Biochemist: This site on an ASCH domain-containing protein from Actinomycetota mixes glutamates with aromatic rings, aliphatic side chains and stretches of backbone. How does a nanobody cover the greasy parts without stranding the polar ones? Numbering runs sequentially along each chain, not by an antibody scheme.

The target is: MLELGLPGSHRARLNALVMAQQKTATAGLWDEYLEEGELVEEVGEHLYLVNDLGEPIGEIEVTRVDIRKFKDVDLEFALAEGESFEDIEHWRKEHRAFWSANAEPEMQSAGHEGWRITNESLVVCVWFRLVKRNS

The starting nanobody is: QVQLQESGGGLVQAGGSLRLSCAASGYDLVGFDVGWYRQAPGKEREFVAAIIGGRNTEYADSVKGRFTISRDNAKNTVYLQMNSLKPEDTAVYYCAARRVFRLGNVYWGQGTQVTVSS

The two are predicted to dock like this:
Amino acid sequence: MLELGLPGSHRARLNALVMAQQKTATAGLWDEYLEEGELVEEVGEHLYLVNDLGEPIGEIEVTRVDIRKFKDVDLEFALAEGESFEDIEHWRKEHRAFWSANAEPEMQSAGHEGWRITNESLVVCVWFRLVKRNS
Amino acid sequence: QVQLQESGGGLVQAGGSLRLSCAASGYDLVGFDVGWYRQAPGKEREFVAAIIGGRNTEYADSVKGRFTISRDNAKNTVYLQMNSLKPEDTAVYYCAARRVFRLGNVYWGQGTQVTVSS
């Protein structure tokens, strides 16, 4: 099951981007996967896209997983995220700002004193495609 | 893994105010989208308010202008300030959270009862 965003207008917007095949990728931070003890998504994995009622509206298949340094994330991936990043510097600015505000405090409170998002931080780039729309 | 606890519910007269709080056990909510939902008896759970992407706030039309969602990072707490309460606001209020930018599940609290008497 794939729950994009919180229920409401944000989920509806993200779901619409996936259903229109405009959003075909999402980014995660490797250190957050490790801290939570979660496995990275695997190629060929199927996930059901759900609405606010938990009903499947579609199905995606993971097609590619790259773990890249923050500085090495490229425009192809930024465009595939489907959230209106027009160039890679815009993607980097927004993600650095977000992860500085959110991941740094989390990592520090988990005992990783001095942890910061840097150009060397590992980004989990998950690519997927829509494989089924439910009628 | 993430455990959310709501507080601040209770009985209040119509026109009154309450402030609900949502705190996570052992986790910093800074990395999360956080929202409030409510469920009245015999009805489906409905959206009330959310903080998305760290700063963007959204509200259901039925509560705009009366309810305010806010985040206090120093206290690791998300609040729902509810003013001008009406009997139709009576419900169990739930906090929900999900990590931003990642595939994953929504975590839910156990709920806090809000009862607005006329």

Structural biologist: The structures and changes in binding we discuss are all computational predictions, not observations. Each variant is built on the best design so far and compared with it.

Biochemist: What does lysine in place of Arg102, in the binder's CDR3, do?

Structural biologist: It is disfavored by the calculation. Arginine lies against target Tyr33 and forms salt bridges with Glu36 and Glu38. Lysine keeps the charge but yields no reliable pose, so arginine's reach or flat guanidinium group may matter.

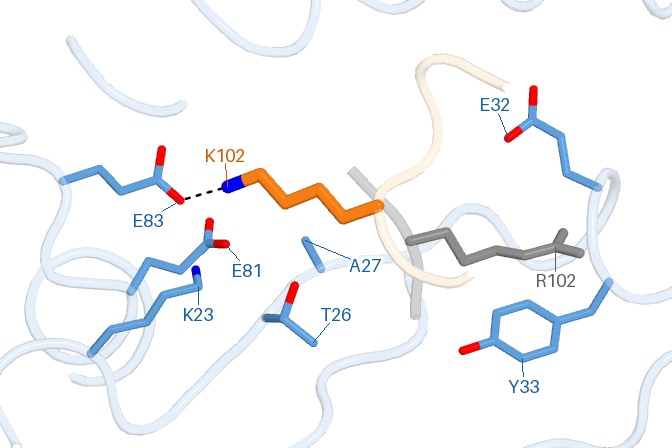
Lysine in place of Arg102 near target Glu32 and Tyr33, with the old side chain gray, the new one orange and target residues blue. Dashes in these pictures mark polar contacts in a single prediction; the discussion ignores those that don't recur across predictions.

Biochemist: And isoleucine in place of neighboring Leu103?

Structural biologist: That variant is predicted to bind more weakly. Leucine touches target Leu2, Thr26 and Glu41. Isoleucine's placement is uncertain, but being equally greasy, it suggests that shape counts here.

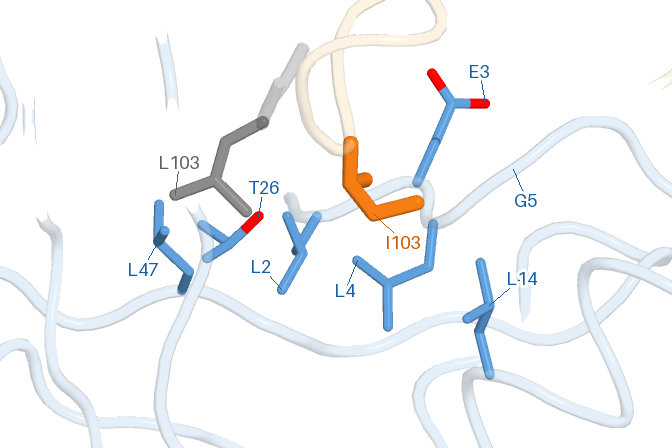
Isoleucine in place of Leu103, overlaid on the earlier pose near target Leu2 and Thr26.

Biochemist: What about glycine in place of Leu103?

Structural biologist: It is predicted to be harmful too, and gives no dependable structure. Glycine presumably leaves empty the space leucine fills.

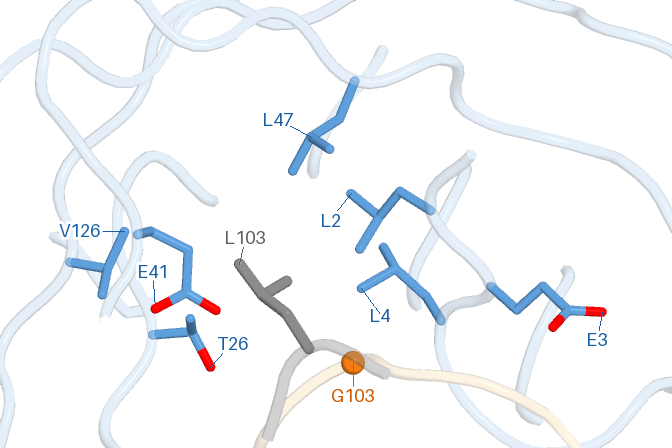
Glycine in place of Leu103, overlaid on the earlier pose near target Leu2, Thr26 and Glu41.

Biochemist: In CDR1, what of proline in place of Tyr27 together with serine in place of Asp28?

Structural biologist: The pair is strongly favored and carries forward. Tyrosine only grazes target Glu36 and Glu106, whereas proline rests against Glu36. Serine keeps aspartate's contact with target Glu106, perhaps easing charge repulsion. Elsewhere, binder Gln1 and Gly104 gain backbone hydrogen bonds to target Glu36 and Glu3 respectively, though binder Arg102 loses its bridge to target Glu38. Neither mutation can be credited alone.

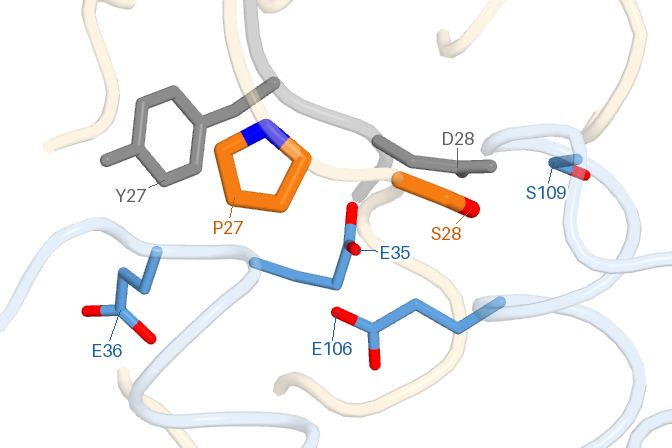
Proline and serine in place of Tyr27 and Asp28 near target Glu36 and Glu106, with the old binder overlaid on the new pose.

Biochemist: How does leucine in place of Phe32, also in CDR1, fare?

Structural biologist: It is predicted to bind much more weakly. The ring lies against target Glu36, and the variant cannot be placed reliably. Phenylalanine might also support the loop, since that contact hardly explains so large an effect.

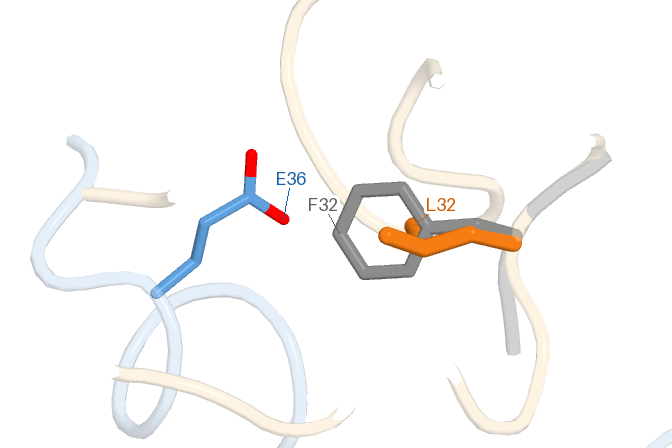
Leucine in place of Phe32, overlaid on the earlier pose beside target Glu36.

Biochemist: And tryptophan in place of Val100, in CDR3?

Structural biologist: The calculation disfavors it. Both side chains touch target Phe98, so the contacts don't explain the difference.

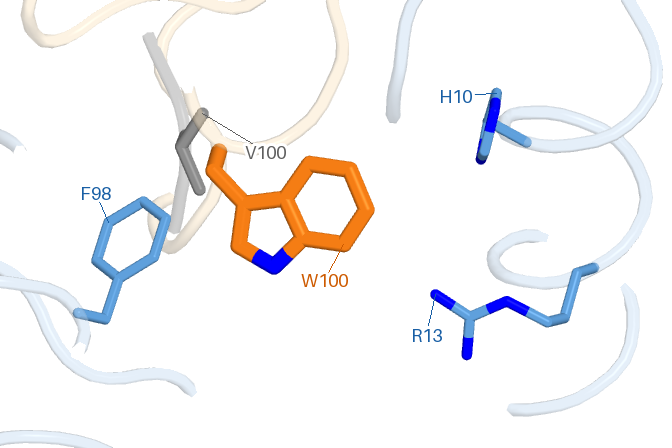
Tryptophan in place of Val100, near target His10, Arg13 and Phe98.

Biochemist: What happens with serine in place of Val30, in CDR1?

Structural biologist: This mutation is predicted to be helpful, and it is kept. Valine leans on target Asn102 and Pro105. Serine still touches that asparagine and hydrogen bonds to the target backbone at Asn102 and Glu106. A small hydroxyl seems to suit the polar groups along this helix.

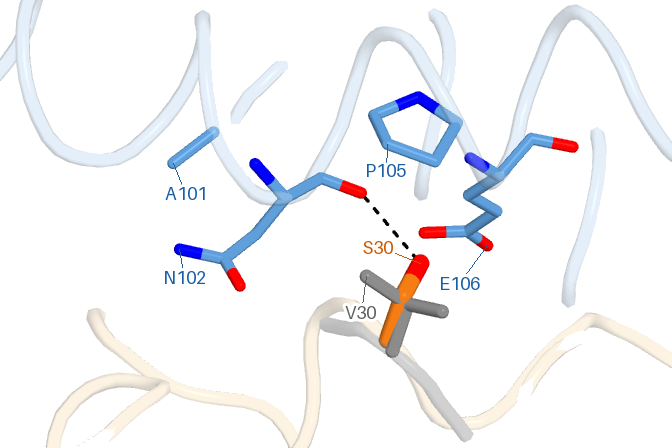
Serine in place of Val30, near target Asn102, Pro105 and Glu106.

Biochemist: And threonine in place of Val106, in CDR3?

Structural biologist: It is strongly disfavored. Threonine keeps the backbone hydrogen bond to target Glu3 and adds bonds to target Glu3 and Arg11, but loses valine's packing against Glu3 and Leu6. Binder Asn105 also lets go of target Met1. The new bonds may not repay the lost packing and the cost of stripping water from a hydroxyl.

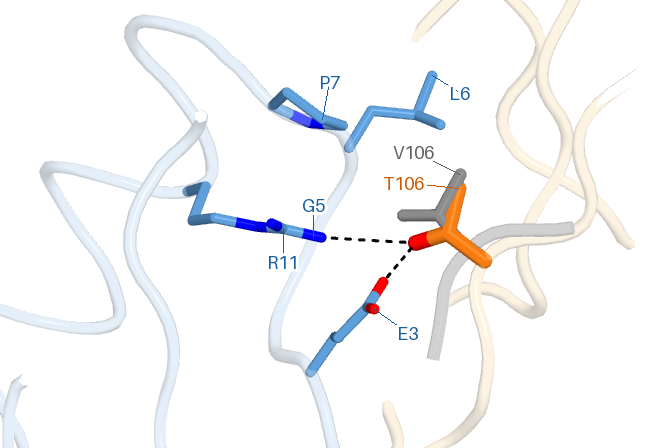
Threonine in place of Val106, near target Glu3, Leu6 and Arg11.

Biochemist: What about leucine in place of Val34 in CDR1, with glutamate in place of Arg99 in CDR3?

Structural biologist: Together they are predicted to be very harmful, leaving no trustworthy pose. Valine only brushes target Leu6, while arginine forms salt bridges with target Glu32, Glu36 and Glu106. Charge reversal is a plausible cause, though the mutations aren't separated.

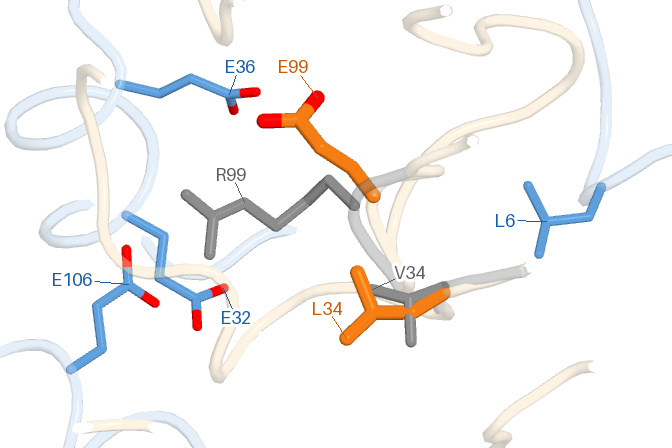
Leucine and glutamate in place of Val34 and Arg99, overlaid on the earlier pose near target Leu6, Glu32, Glu36 and Glu106.

Biochemist: And valine in place of Arg98, in CDR3?

Structural biologist: Much weaker binding is predicted. Valine still touches target Gly5 and Leu6, but loses arginine's contact with Leu4 and its hydrogen bond to the Glu3 backbone. Binder Asn105 loses target Met1 as well. The position appears to need a long hydrogen bond donor.

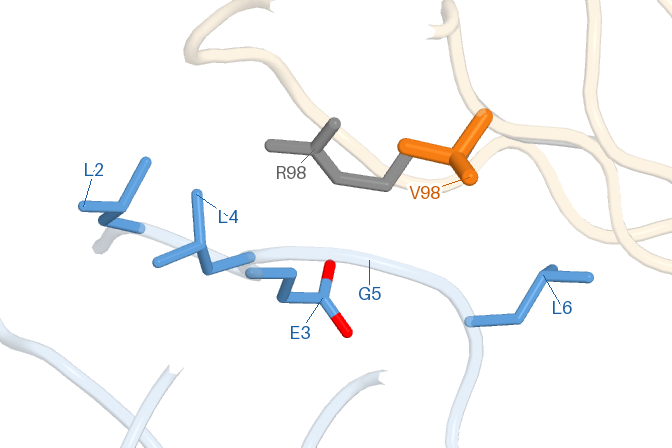
Valine in place of Arg98, beside target Leu2 through Leu6.

Biochemist: Back in CDR1, what does threonine in place of Ser28 do?

Structural biologist: It is predicted to be harmless but no improvement, so serine stays. Both rest against target Glu106, and the extra methyl group seems to matter little.

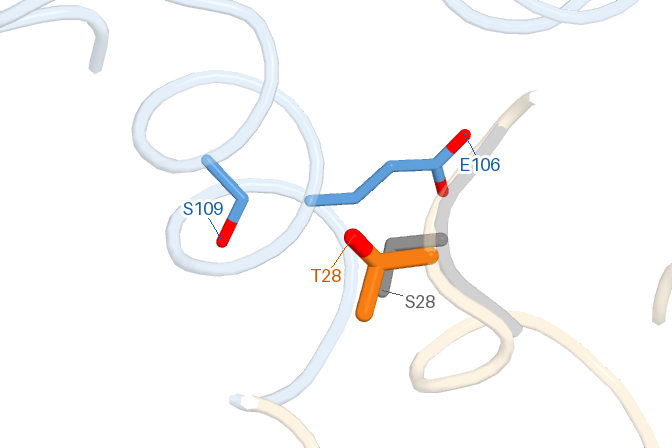
Threonine in place of Ser28, near target Glu106 and Ser109.

Biochemist: And leucine in place of Gly31, in the same loop?

Structural biologist: This variant is predicted to bind more tightly and becomes the best design so far. Glycine scarcely reaches the target, while leucine settles against its Glu32, Phe98, Asn102 and Ala103, probably filling unused space. Binder Arg99 and Arg102 also gain salt bridges to target Glu38, although binder Gln1 and Phe32 lose contacts with target Glu36.

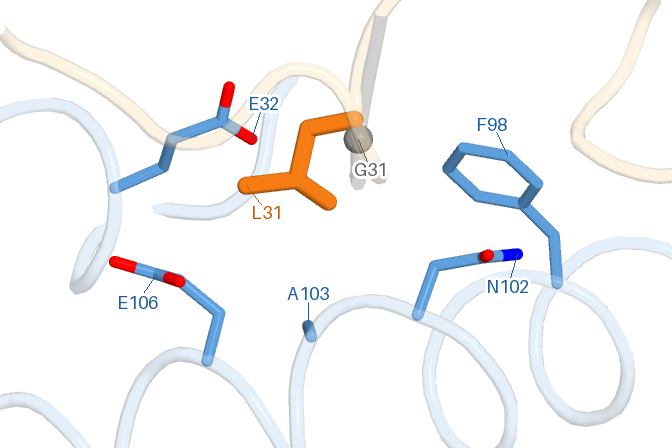
Leucine in place of Gly31, near target Glu32, Phe98, Asn102 and Ala103.

Biochemist: How about methionine in place of that Leu31?

Structural biologist: The calculation is essentially indifferent, so leucine remains. Methionine loses target Glu32 but still covers Phe98, Asn102 and Ala103, suggesting that either hydrophobic chain serves this patch.

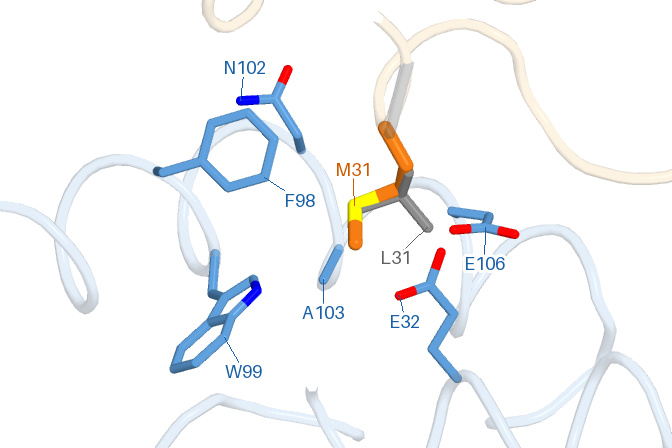
Methionine in place of Leu31, near target Phe98, Asn102 and Ala103.

Biochemist: What of histidine in place of Pro27 in CDR1, with valine in place of Phe101 in CDR3?

Structural biologist: The combination is heavily disfavored. Proline contacts target Glu36, and phenylalanine nestles against target His95, Phe98 and Trp99. Lost aromatic packing could be responsible, but the variant's pose is uncertain and either mutation may contribute.

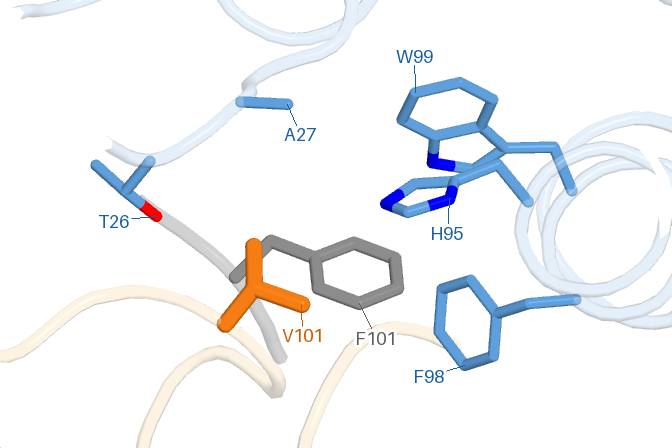
Valine in place of Phe101, overlaid on the earlier pose near target His95, Phe98 and Trp99.

Biochemist: And glycine in place of the binder's Arg102?

Structural biologist: It is predicted to be harmful. The backbone hydrogen bonds to target Thr26 and Ala27 survive. Gone are the packing against target Gly28 and Tyr33, the hydrogen bond to that tyrosine and the salt bridge to Glu38. With the lysine result, this suggests that arginine's particular side chain contributes.

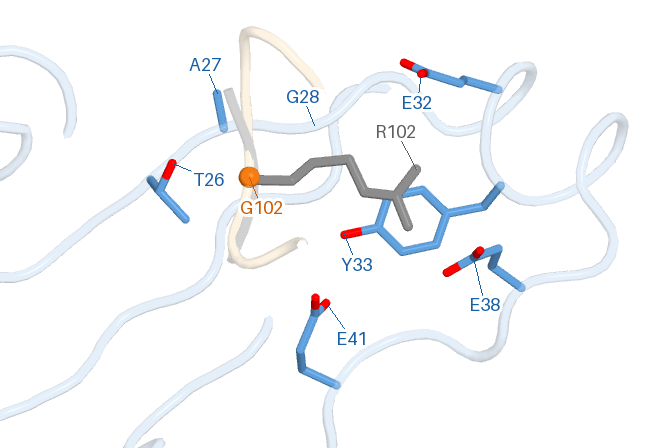
Glycine in place of Arg102, near target Thr26, Ala27, Tyr33 and Glu38.

Biochemist: In CDR2, what does proline in place of Ile52 do?

Structural biologist: That variant is predicted to bind far more weakly and has no reliable placement. Isoleucine touches target His10. Proline restricts the backbone and lacks an amide hydrogen, so it may distort this segment.

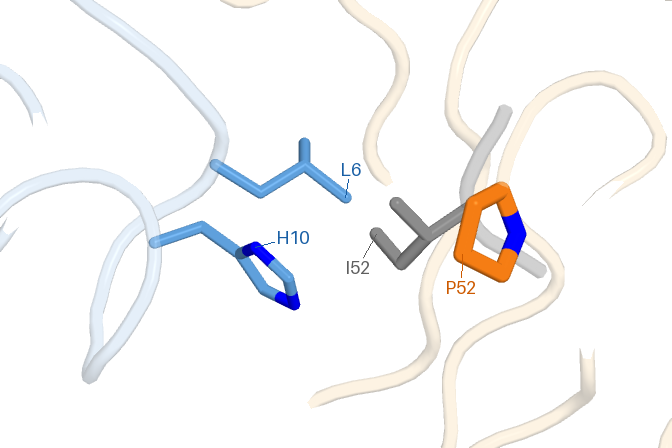
Proline in place of Ile52, overlaid on the earlier pose near target Leu6 and His10.

Biochemist: What about tryptophan in place of the binder's Arg99?

Structural biologist: The calculation strongly disfavors it. Arginine now bridges to target Glu32, Glu36 and Glu38, which a bulky neutral ring cannot do. No convincing pose emerges, but this and the glutamate variant both fit a need for positive charge here.

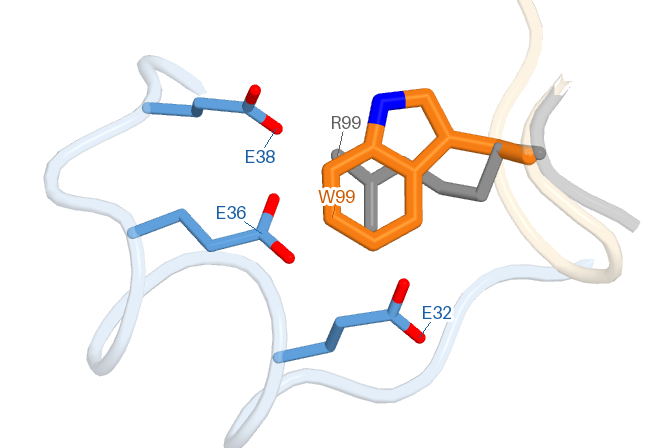
Tryptophan in place of Arg99, overlaid on the earlier pose near target Glu32, Glu36 and Glu38.

Biochemist: And threonine in place of the binder's Phe101?

Structural biologist: It is predicted to be very harmful. Its placement is doubtful, but a small polar group probably cannot replace the ring against target His95, Phe98 and Trp99. This time the position changes alone, which strengthens the case for phenylalanine.

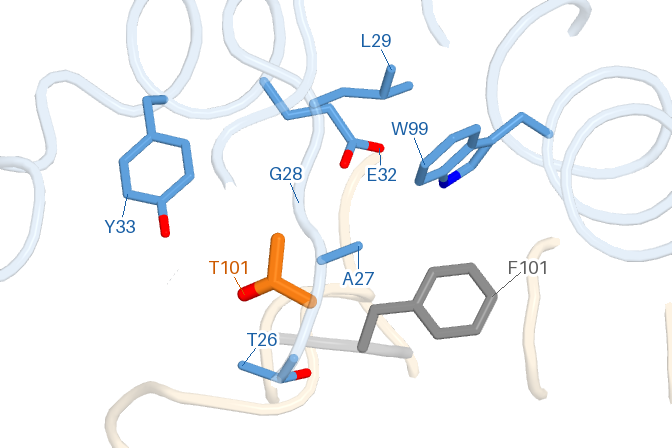
Threonine in place of Phe101, near target Thr26, Tyr33 and Trp99.

Biochemist: Which design comes out best overall?

Structural biologist: The one with Pro27, Ser28, Ser30 and Leu31, all in CDR1. It is predicted to bind much more tightly than the start, with a confidently modelled interface.

Its sequence is: QVQLQESGGGLVQAGGSLRLSCAASGPSLSLFDVGWYRQAPGKEREFVAAIIGGRNTEYADSVKGRFTISRDNAKNTVYLQMNSLKPEDTAVYYCAARRVFRLGNVYWGQGTQVTVSS

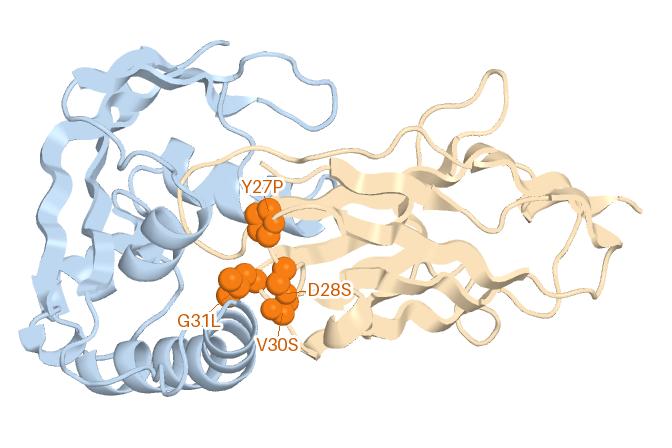
The whole final complex, with the target pale blue, the binder pale orange and side chains that differ from the start as orange spheres.

Biochemist: So what does this target want from a binder?

Structural biologist: The predictions favor a CDR3 that answers both its charge and its hydrophobic surface. Binder Arg99 and Arg102 meet the target's glutamates, and Arg98 bonds to its backbone. Binder Phe101 lies against the aromatic cluster, Leu103 sits among target Leu2, Leu47, Ile60 and Phe128, and binder Val106 covers target Leu6. In CDR2, Ile52 supports the interface at target His10.

In CDR1, they favor proline at 27 paired with a small neutral hydroxyl at 28, serine at 30 to reach the target backbone, leucine or methionine at 31, and the original phenylalanine at 32.

They argue against replacing the CDR3 arginines, shrinking binder Phe101, reshaping Leu103, putting tryptophan at 100 or introducing proline at 52. They also disfavor trading packing for a hydroxyl at binder position 106, even though that adds hydrogen bonds.